# Substitutions in a nanobody against HlyU

This site on HlyU, a transcriptional activator from Alphaproteobacteria, posed a mixed chemical problem. A nanobody had to cover the leucines and phenylalanines of a helix while also meeting strands rich in charged and polar side chains.

Target sequence: MSLFSKLFGGGGGGKSAAPQPVEYNGFHIIPEPMGADGGFRLAARIEREVNGETRSHHLIRADVIRDKAEAEKAAIEKAKQMIDQQGERIFD

Starting nanobody: EVQLVESGGRLVRTGGSLRLSCAASGFTDSIISMGWFRQAPGKEREVVAAIRLRIDRIWHADFVKGRFTISRDNAKNTVYLQMNSLKPEDTAVYYCAAEADIRYGGGYTIRLYWGQGTQVTVSS

The two are predicted to dock like this:
């Protein structure tokens, strides 16, 4: 996980409102709900250390969900599906 | 060609205020995050404040909370650090940092970039 990603992921004092990184199969999923008309667009970053590099993929979907927490959860689930299907090829 | 240029560091008195700026240029892809670090003589560099640009998520270190505020200019890749109620222990070189995606091996990798630093000195 990158330097700044660790910083934003470590905010345990606040509850709920801050998206927390999720570790899944050696990947780190960082939800990044984007404000959009009618709610939040599903988005997440997927990170993994590979050979000393922080590889990344930016998952952005057209889907908009009114509730921020639901948008975060949906982005995490989509990211997990992509990881299950592609593994490290997600970075190709 | 990628550059982070800090400005605004100077000598100020205890209790004073100062605003630092960091302008990012030469980035071809979106910058993910920008932030401020500082390093006092004989100490490790420490993070002061950061912003996740796409979602405007802000973080401040506890030792500056309520005194320093990070902000950005939406029209350009520029971030600011408003420093109020300055204390002698805030004396340090302040560095801008940015993380950006760069093309790597057909995909992306995250690179960390540093500015040259700007000196802030807080006198009694």
């Amino acid at each position: 996980m990158s330097l700044f990603s660790k910083l934003f992921g470590g905010g345990g004092g606040g509850k709920s409102a801050a998206p927390q990184p999720v570790e899944y199969n050696g990947f780190h999923i960082i939800p990044e709900p984007m404000g959009a008309d009618g709610g939040f667009r599903l988005a997440a970053r997927i990170e993994r250390e590979v050979n000393g590099e922080t590889r990344s993929h930016h998952l952005i979907r057209a889907d908009v969900i009114r509730d921020k927490a639901e948008a975060e959860k949906a982005a995490i689930e989509k990211a997990k599906q992509m990881i299950d299907q592609q593994g490290e090829r997600i970075f190709d | 060609e990628v550059q982070l240029v800090e400005s605004g560091g100077r000598l100020v008195r205890t209790g004073g205020s100062l605003r630092l700026s960091c302008a990012a240029s030469g980035f071809t892809d979106s910058i993910i995050s920008m932030g401020w670090f500082r390093q006092a003589p004989g100490k490790e560099r420490e993070v002061v404040a950061a912003i996740r640009l796409r979602i405007d998520r802000i973080w401040h270190a506890d030792f500056v909370k309520g005194r320093f505020t990070i902000s950005r200019d939406n029209a350009k890749n520029t971030v600011y650090l408003q420093m109020n109620s300055l204390k002698p222990e805030d004396t340090a070189v302040y560095y801008c940092a940015a993380e950006a995606d760069i093309r790597y091996g057909g995909g992306y990798t995250i690179r960390l970039y540093w500015g040259q630093g700007t000196q802030v000195t807080v006198s009694s």

All structures and binding effects described here were computed, and none was measured. Each round was compared with the reference, the best design up to that point. Numbering runs sequentially along each chain, without an antibody scheme, and residues belong to the nanobody unless assigned to the target.

## Round 1: E99G

E99G in CDR3 was predicted to be strongly deleterious. The glutamate had hydrogen-bonded to target S2 and to the backbone of target L3 and F4, while resting against that phenylalanine. The variant had no reliable pose, but glycine lacks the side chain for these bonds, which suggested that an anchor at the helix's start had been lost.

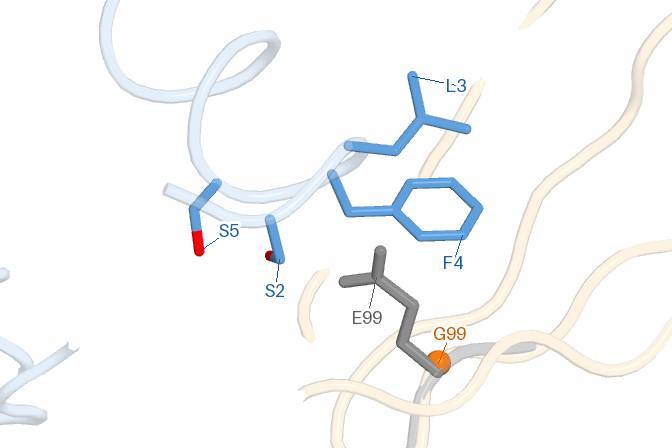
E99G is overlaid on the reference pose, with the old side chain in gray, the new residue in orange and target S2, L3, F4 and S5 in blue. Here and below, any dashes link polar atoms that lie close in one sampled model; the text follows the consensus of the predictions, so the two can differ.

## Round 2: R52L, R54F and Y108V

With R52L, R54F and Y108V, the nanobody was less likely to bind, by the model. In CDR2, R52 had formed a salt bridge with target E32, hydrogen-bonded to target S5 and touched target F8. R54 had made only marginal contact, and Y108 in CDR3 had bonded through its backbone. Losing the polar contacts of R52 was a plausible cost, although the variant could not be placed with confidence.

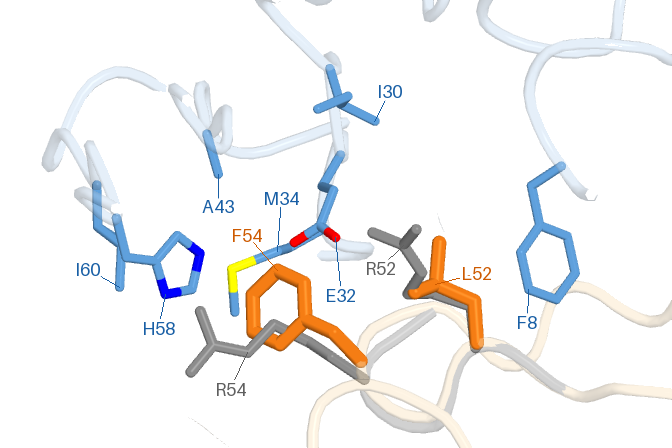
R52L and R54F are overlaid on the reference pose near target F8, E32, M34 and H58.

## Round 3: I51M and T109N

The predicted effect of I51M with T109N was negative. I51 in CDR2 had only grazed target F8, whereas T109 in CDR3 had hydrogen-bonded to target E53 and the backbone of target T54. Asparagine may have fitted this strand poorly, but no dependable pose emerged, and the two effects could not be separated.

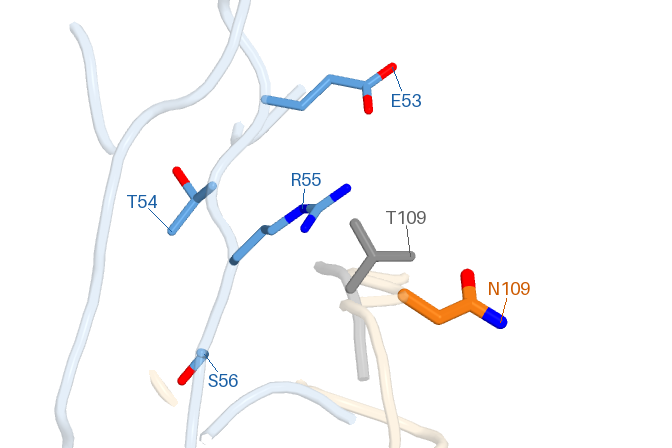
T109N is shown beside target E53, T54, R55 and S56.

## Round 4: S33V

S33V in CDR1 was predicted to diminish binding. The serine had lain against target F4. The variant's pose was uncertain, but a branched valine may have been too wide for the space beside that ring.

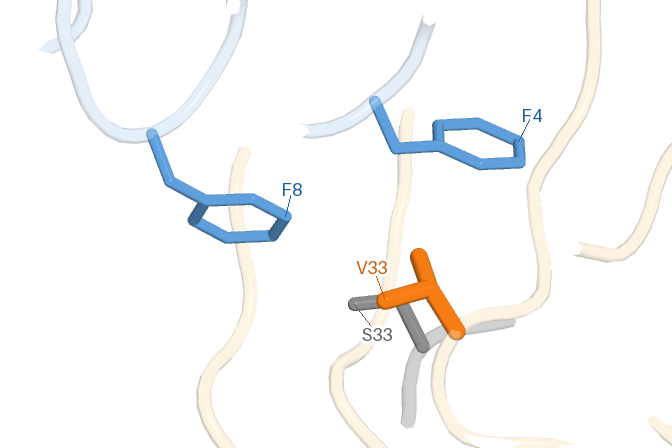
S33V is shown with target F4 and F8.

## Round 5: R57A, Y108I and T109I

Together, R57A, Y108I and T109I were predicted to boost binding greatly, and this variant replaced the starting design as the reference. R57 in CDR2 had touched target F8, A18 and P19, of which alanine kept only A18. I108 retained backbone pairing with target S56 but lost the bond to target R55.

I109 exchanged threonine's hydrogen bonds for packing against target E53, T54 and R55. Charged side chains have nonpolar stems, and covering them may have helped, although no substitution was tested alone. Elsewhere, R54 gained contact with target E32, and Y104 lost its packing against target R55.

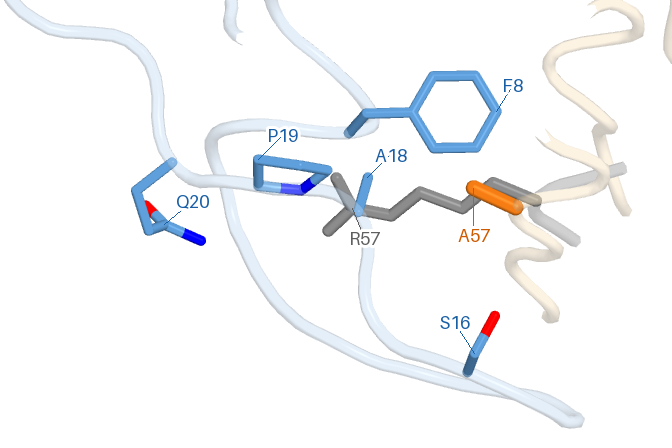
R57A is shown with target F8, S16, A18, P19 and Q20.

## Round 6: I58T

I58T in CDR2 was predicted to be neutral and was not kept. Isoleucine had brushed target F8, K15 and S16, while threonine paired its backbone with that of target A17. The added hydrogen bond brought no evident advantage.

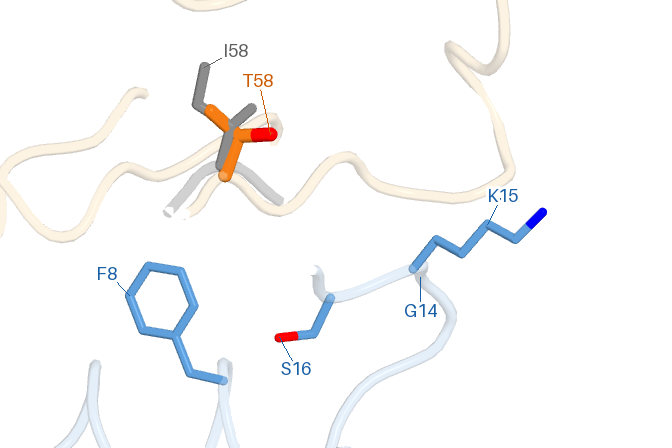
I58T is shown near target F8, G14, K15 and S16.

## Round 7: I51W and I55K

The CDR2 pair I51W and I55K was far inferior by the score. I55 had rested on target E32, P33 and M34, while I51 had scarcely reached target F8. Lysine may have spoiled that packing despite the nearby glutamate, or tryptophan may have crowded the loop. There was no trustworthy pose to distinguish these explanations.

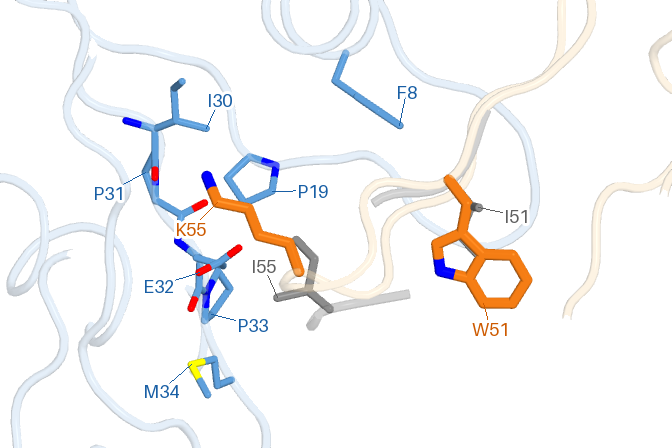
I51W and I55K are overlaid on the reference pose near target F8, E32, P33 and M34.

## Round 8: A97W

A97W at the base of CDR3 made binding much less likely, by the model. The alanine's methyl group had sat against target F4. The variant found no convincing pose, probably because the large indole claimed the space that the phenylalanine needed.

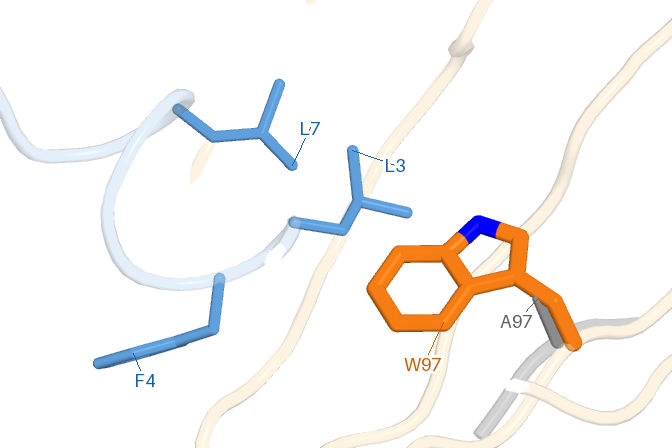
A97W is shown with target L3, F4 and L7.

## Round 9: A50G and I51Y

Combining A50G and I51Y in CDR2 was predicted to be deleterious. A50 had packed against target F4 and F8, which glycine hardly reached, and tyrosine remained as peripheral as I51. The missing methyl may have left a gap beside the rings. New contacts elsewhere, including a hydrogen bond from W59 to the backbone of target L7, did not compensate.

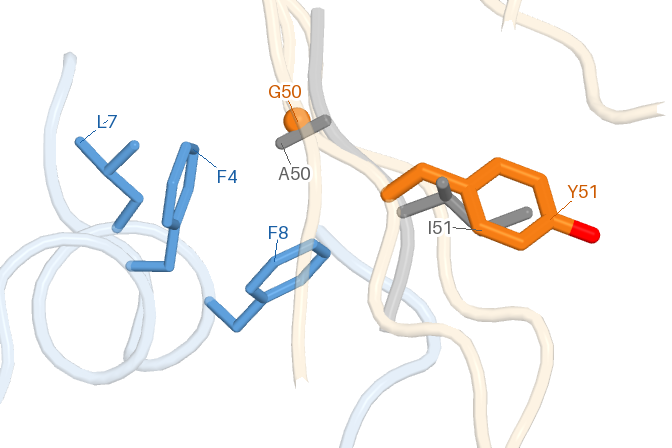
A50G and I51Y are shown with target F4, L7 and F8.

## Round 10: G35F, R54Y and Y104R

G35F, R54Y and Y104R had a negative predicted effect. Yet each added contacts: F35 in CDR1 met target L3 and F4, Y54 reached target M34, and R104 in CDR3 formed a salt bridge with target E53. Meanwhile, framework F37 lost its packing against target F4, and A50 and R52 lost theirs against target F8. The new ring at position 35 may have displaced the helix.

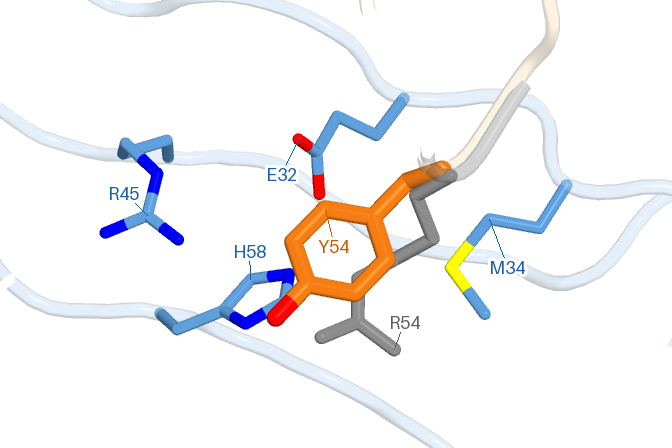
R54Y is shown with target E32, M34, R45 and H58.

## Round 11: I51R

I51R was predicted to be beneficial and was carried into the reference. Like isoleucine, arginine only skimmed target F8, so direct contact did not explain the gain. I55 picked up contact with target P19, hinting at an adjustment of CDR2.

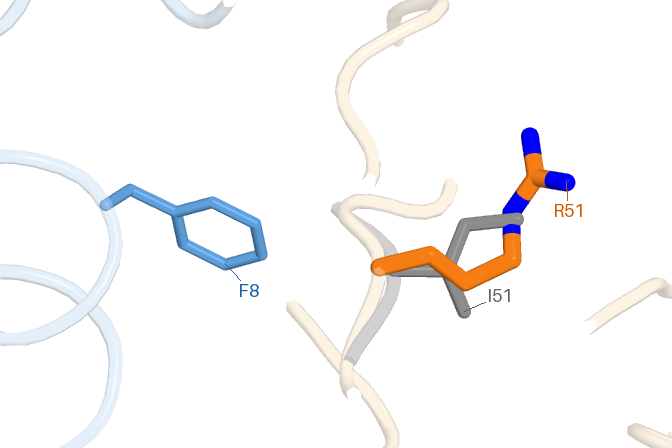
I51R is shown near target F8.

## Round 12: G35E and G107A

G35E with G107A was predicted to diminish binding sharply. G35 had lain just within reach of target F4, and G107 in CDR3 of target F91. No reliable pose was obtained, but a carboxylate buried beside the hydrophobic helix would be costly, making G35E the likelier cause.

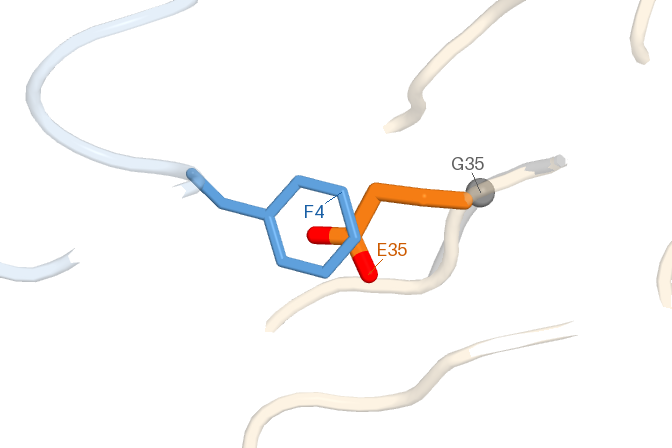
G35E is overlaid on the reference pose beside target F4.

## Round 13: R51I, E99D and I108Y

The variant carrying R51I, E99D and I108Y was inferior by the score. Aspartate still touched target F4 but, being one methylene shorter, apparently could not make glutamate's hydrogen bonds. Contacts at positions 51 and 108 were unchanged. Because R51I undid an earlier gain, E99D could not take all the blame.

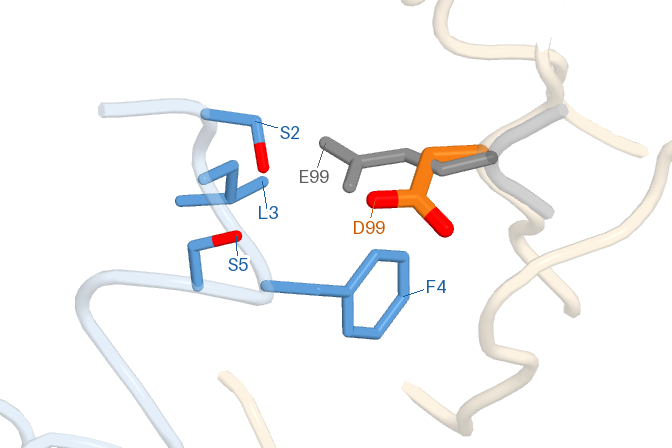
E99D is shown with target S2, L3, F4 and S5.

## Round 14: E99D and I110L

Pairing E99D with I110L left the nanobody less likely to bind, by the model. D99 again lacked the hydrogen bonds at the helix's start. L110 kept its packing and backbone bond with target T54 but lost contact with target S2, E47 and S56, and neighboring I109 also lost packing. Either shorter reach at 99 or altered branching at 110 could have been responsible.

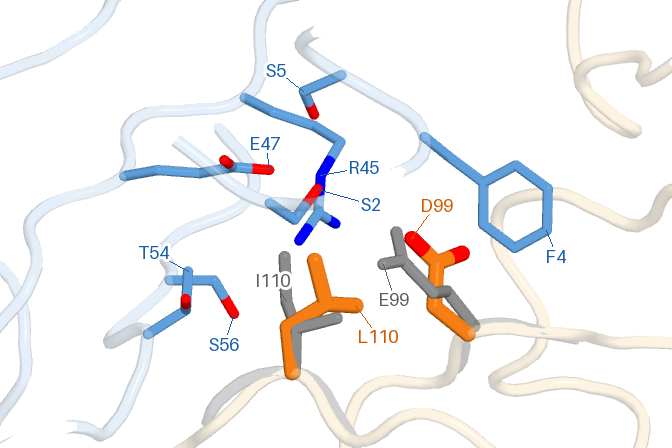
E99D and I110L are shown with target S2, F4, E47, T54 and S56.

## Round 15: I55V and D101P

The predicted effect of I55V and D101P was strongly negative. I55 had covered target P19, E32, P33 and M34, of which valine reached only E32. In CDR3, D101 had formed a salt bridge with target R45 and a hydrogen bond with target S56, whereas proline made no lasting contact. Both losses probably mattered, and proline may also have strained the loop.

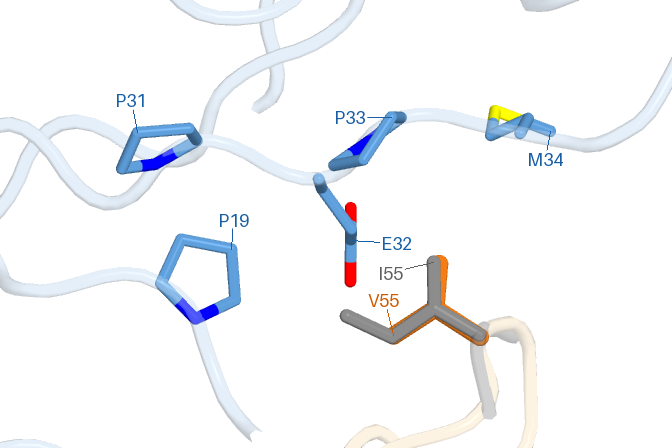
I55V is shown with target P19, P31, E32, P33 and M34.

## Round 16: I108N

I108N left predicted binding essentially unchanged and was not adopted. Backbone pairing with target S56 survived, although some contacts elsewhere lapsed, including the bond from D101 to that serine. Position 108 therefore seemed to act mainly through its backbone.

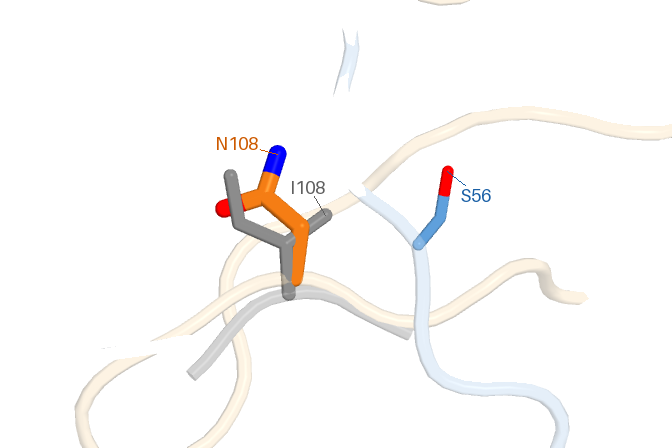
I108N is shown beside target S56.

## Round 17: A50M

A50M was predicted to be highly deleterious. Alanine had fitted against target F4 and F8, and the methionine variant had no well-defined pose. Together with the glycine variant of round 9, this suggested a space suited to about one methyl group.

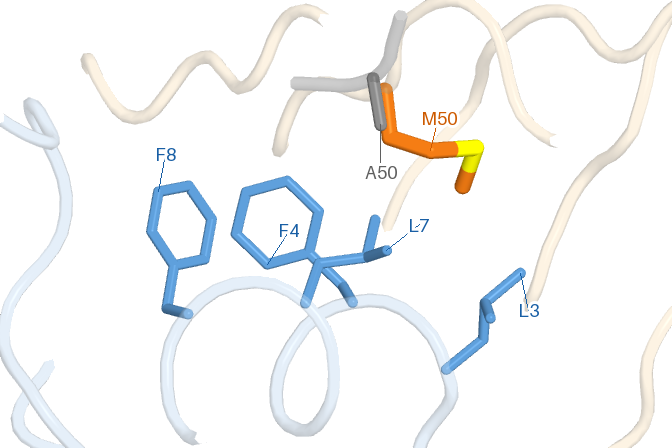
A50M is shown with target L3, F4, L7 and F8.

## Round 18: Y104K and G107A

Y104K with G107A was superior by the score and became the reference. Lysine kept tyrosine's packing against target E53 and added a salt bridge to it. Alanine settled against target R55, whereas glycine had only grazed target F91. Either could have supplied the gain, and the acceptance of G107A here pointed further to G35E as the problem in round 12.

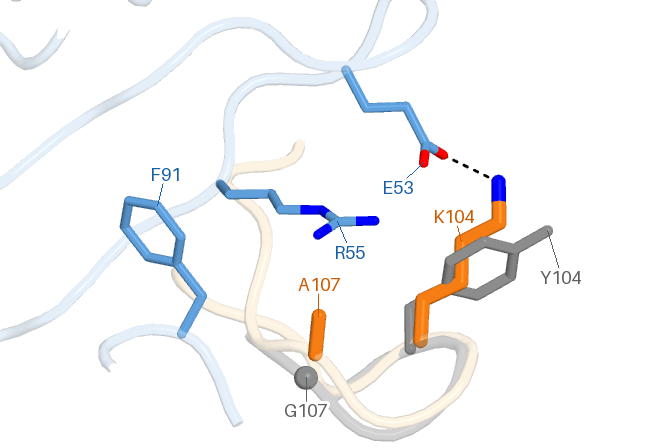
Y104K and G107A are shown with target E53, R55 and F91.

## The resulting design and what the predictions favored

The round 18 variant was the best overall. It carried I51R, R57A, Y104K, G107A, Y108I and T109I, had a confidently modelled interface, and was far more likely to bind than the starting design, by the model.

Final nanobody: EVQLVESGGRLVRTGGSLRLSCAASGFTDSIISMGWFRQAPGKEREVVAARRLRIDAIWHADFVKGRFTISRDNAKNTVYLQMNSLKPEDTAVYYCAAEADIRKGGAIIIRLYWGQGTQVTVSS

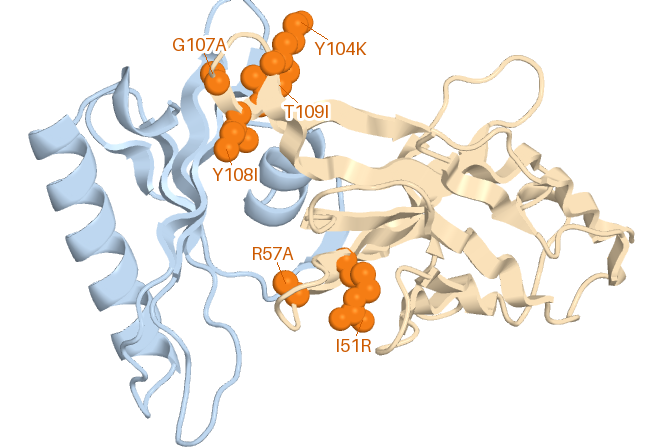
The final complex is shown with the target in pale blue, the nanobody in pale orange and the side chains that differ from the start as orange spheres.

At the target helix, the predictions favored a close-fitting hydrophobic surface from F37, V47, W59 and L112, with small residues at 33, 35, 50 and 97 leaving room for target F4. They also favored a full-length glutamate at 99 to hydrogen-bond to the helix's start.

Along the target strands, they favored backbone pairing at 108 and 110, isoleucine packing at 109 and 110, and complementary charges, with D101 facing target R45 and K104 facing target E53. In CDR2, the preferred design had arginines at 51 and 52, isoleucine at 55 and alanine at 57. Most of these preferences came from combined substitutions and were correspondingly less certain.

The predictions argued against adding bulk or charge around target F4, shortening E99, and giving up the contacts of I55 and D101.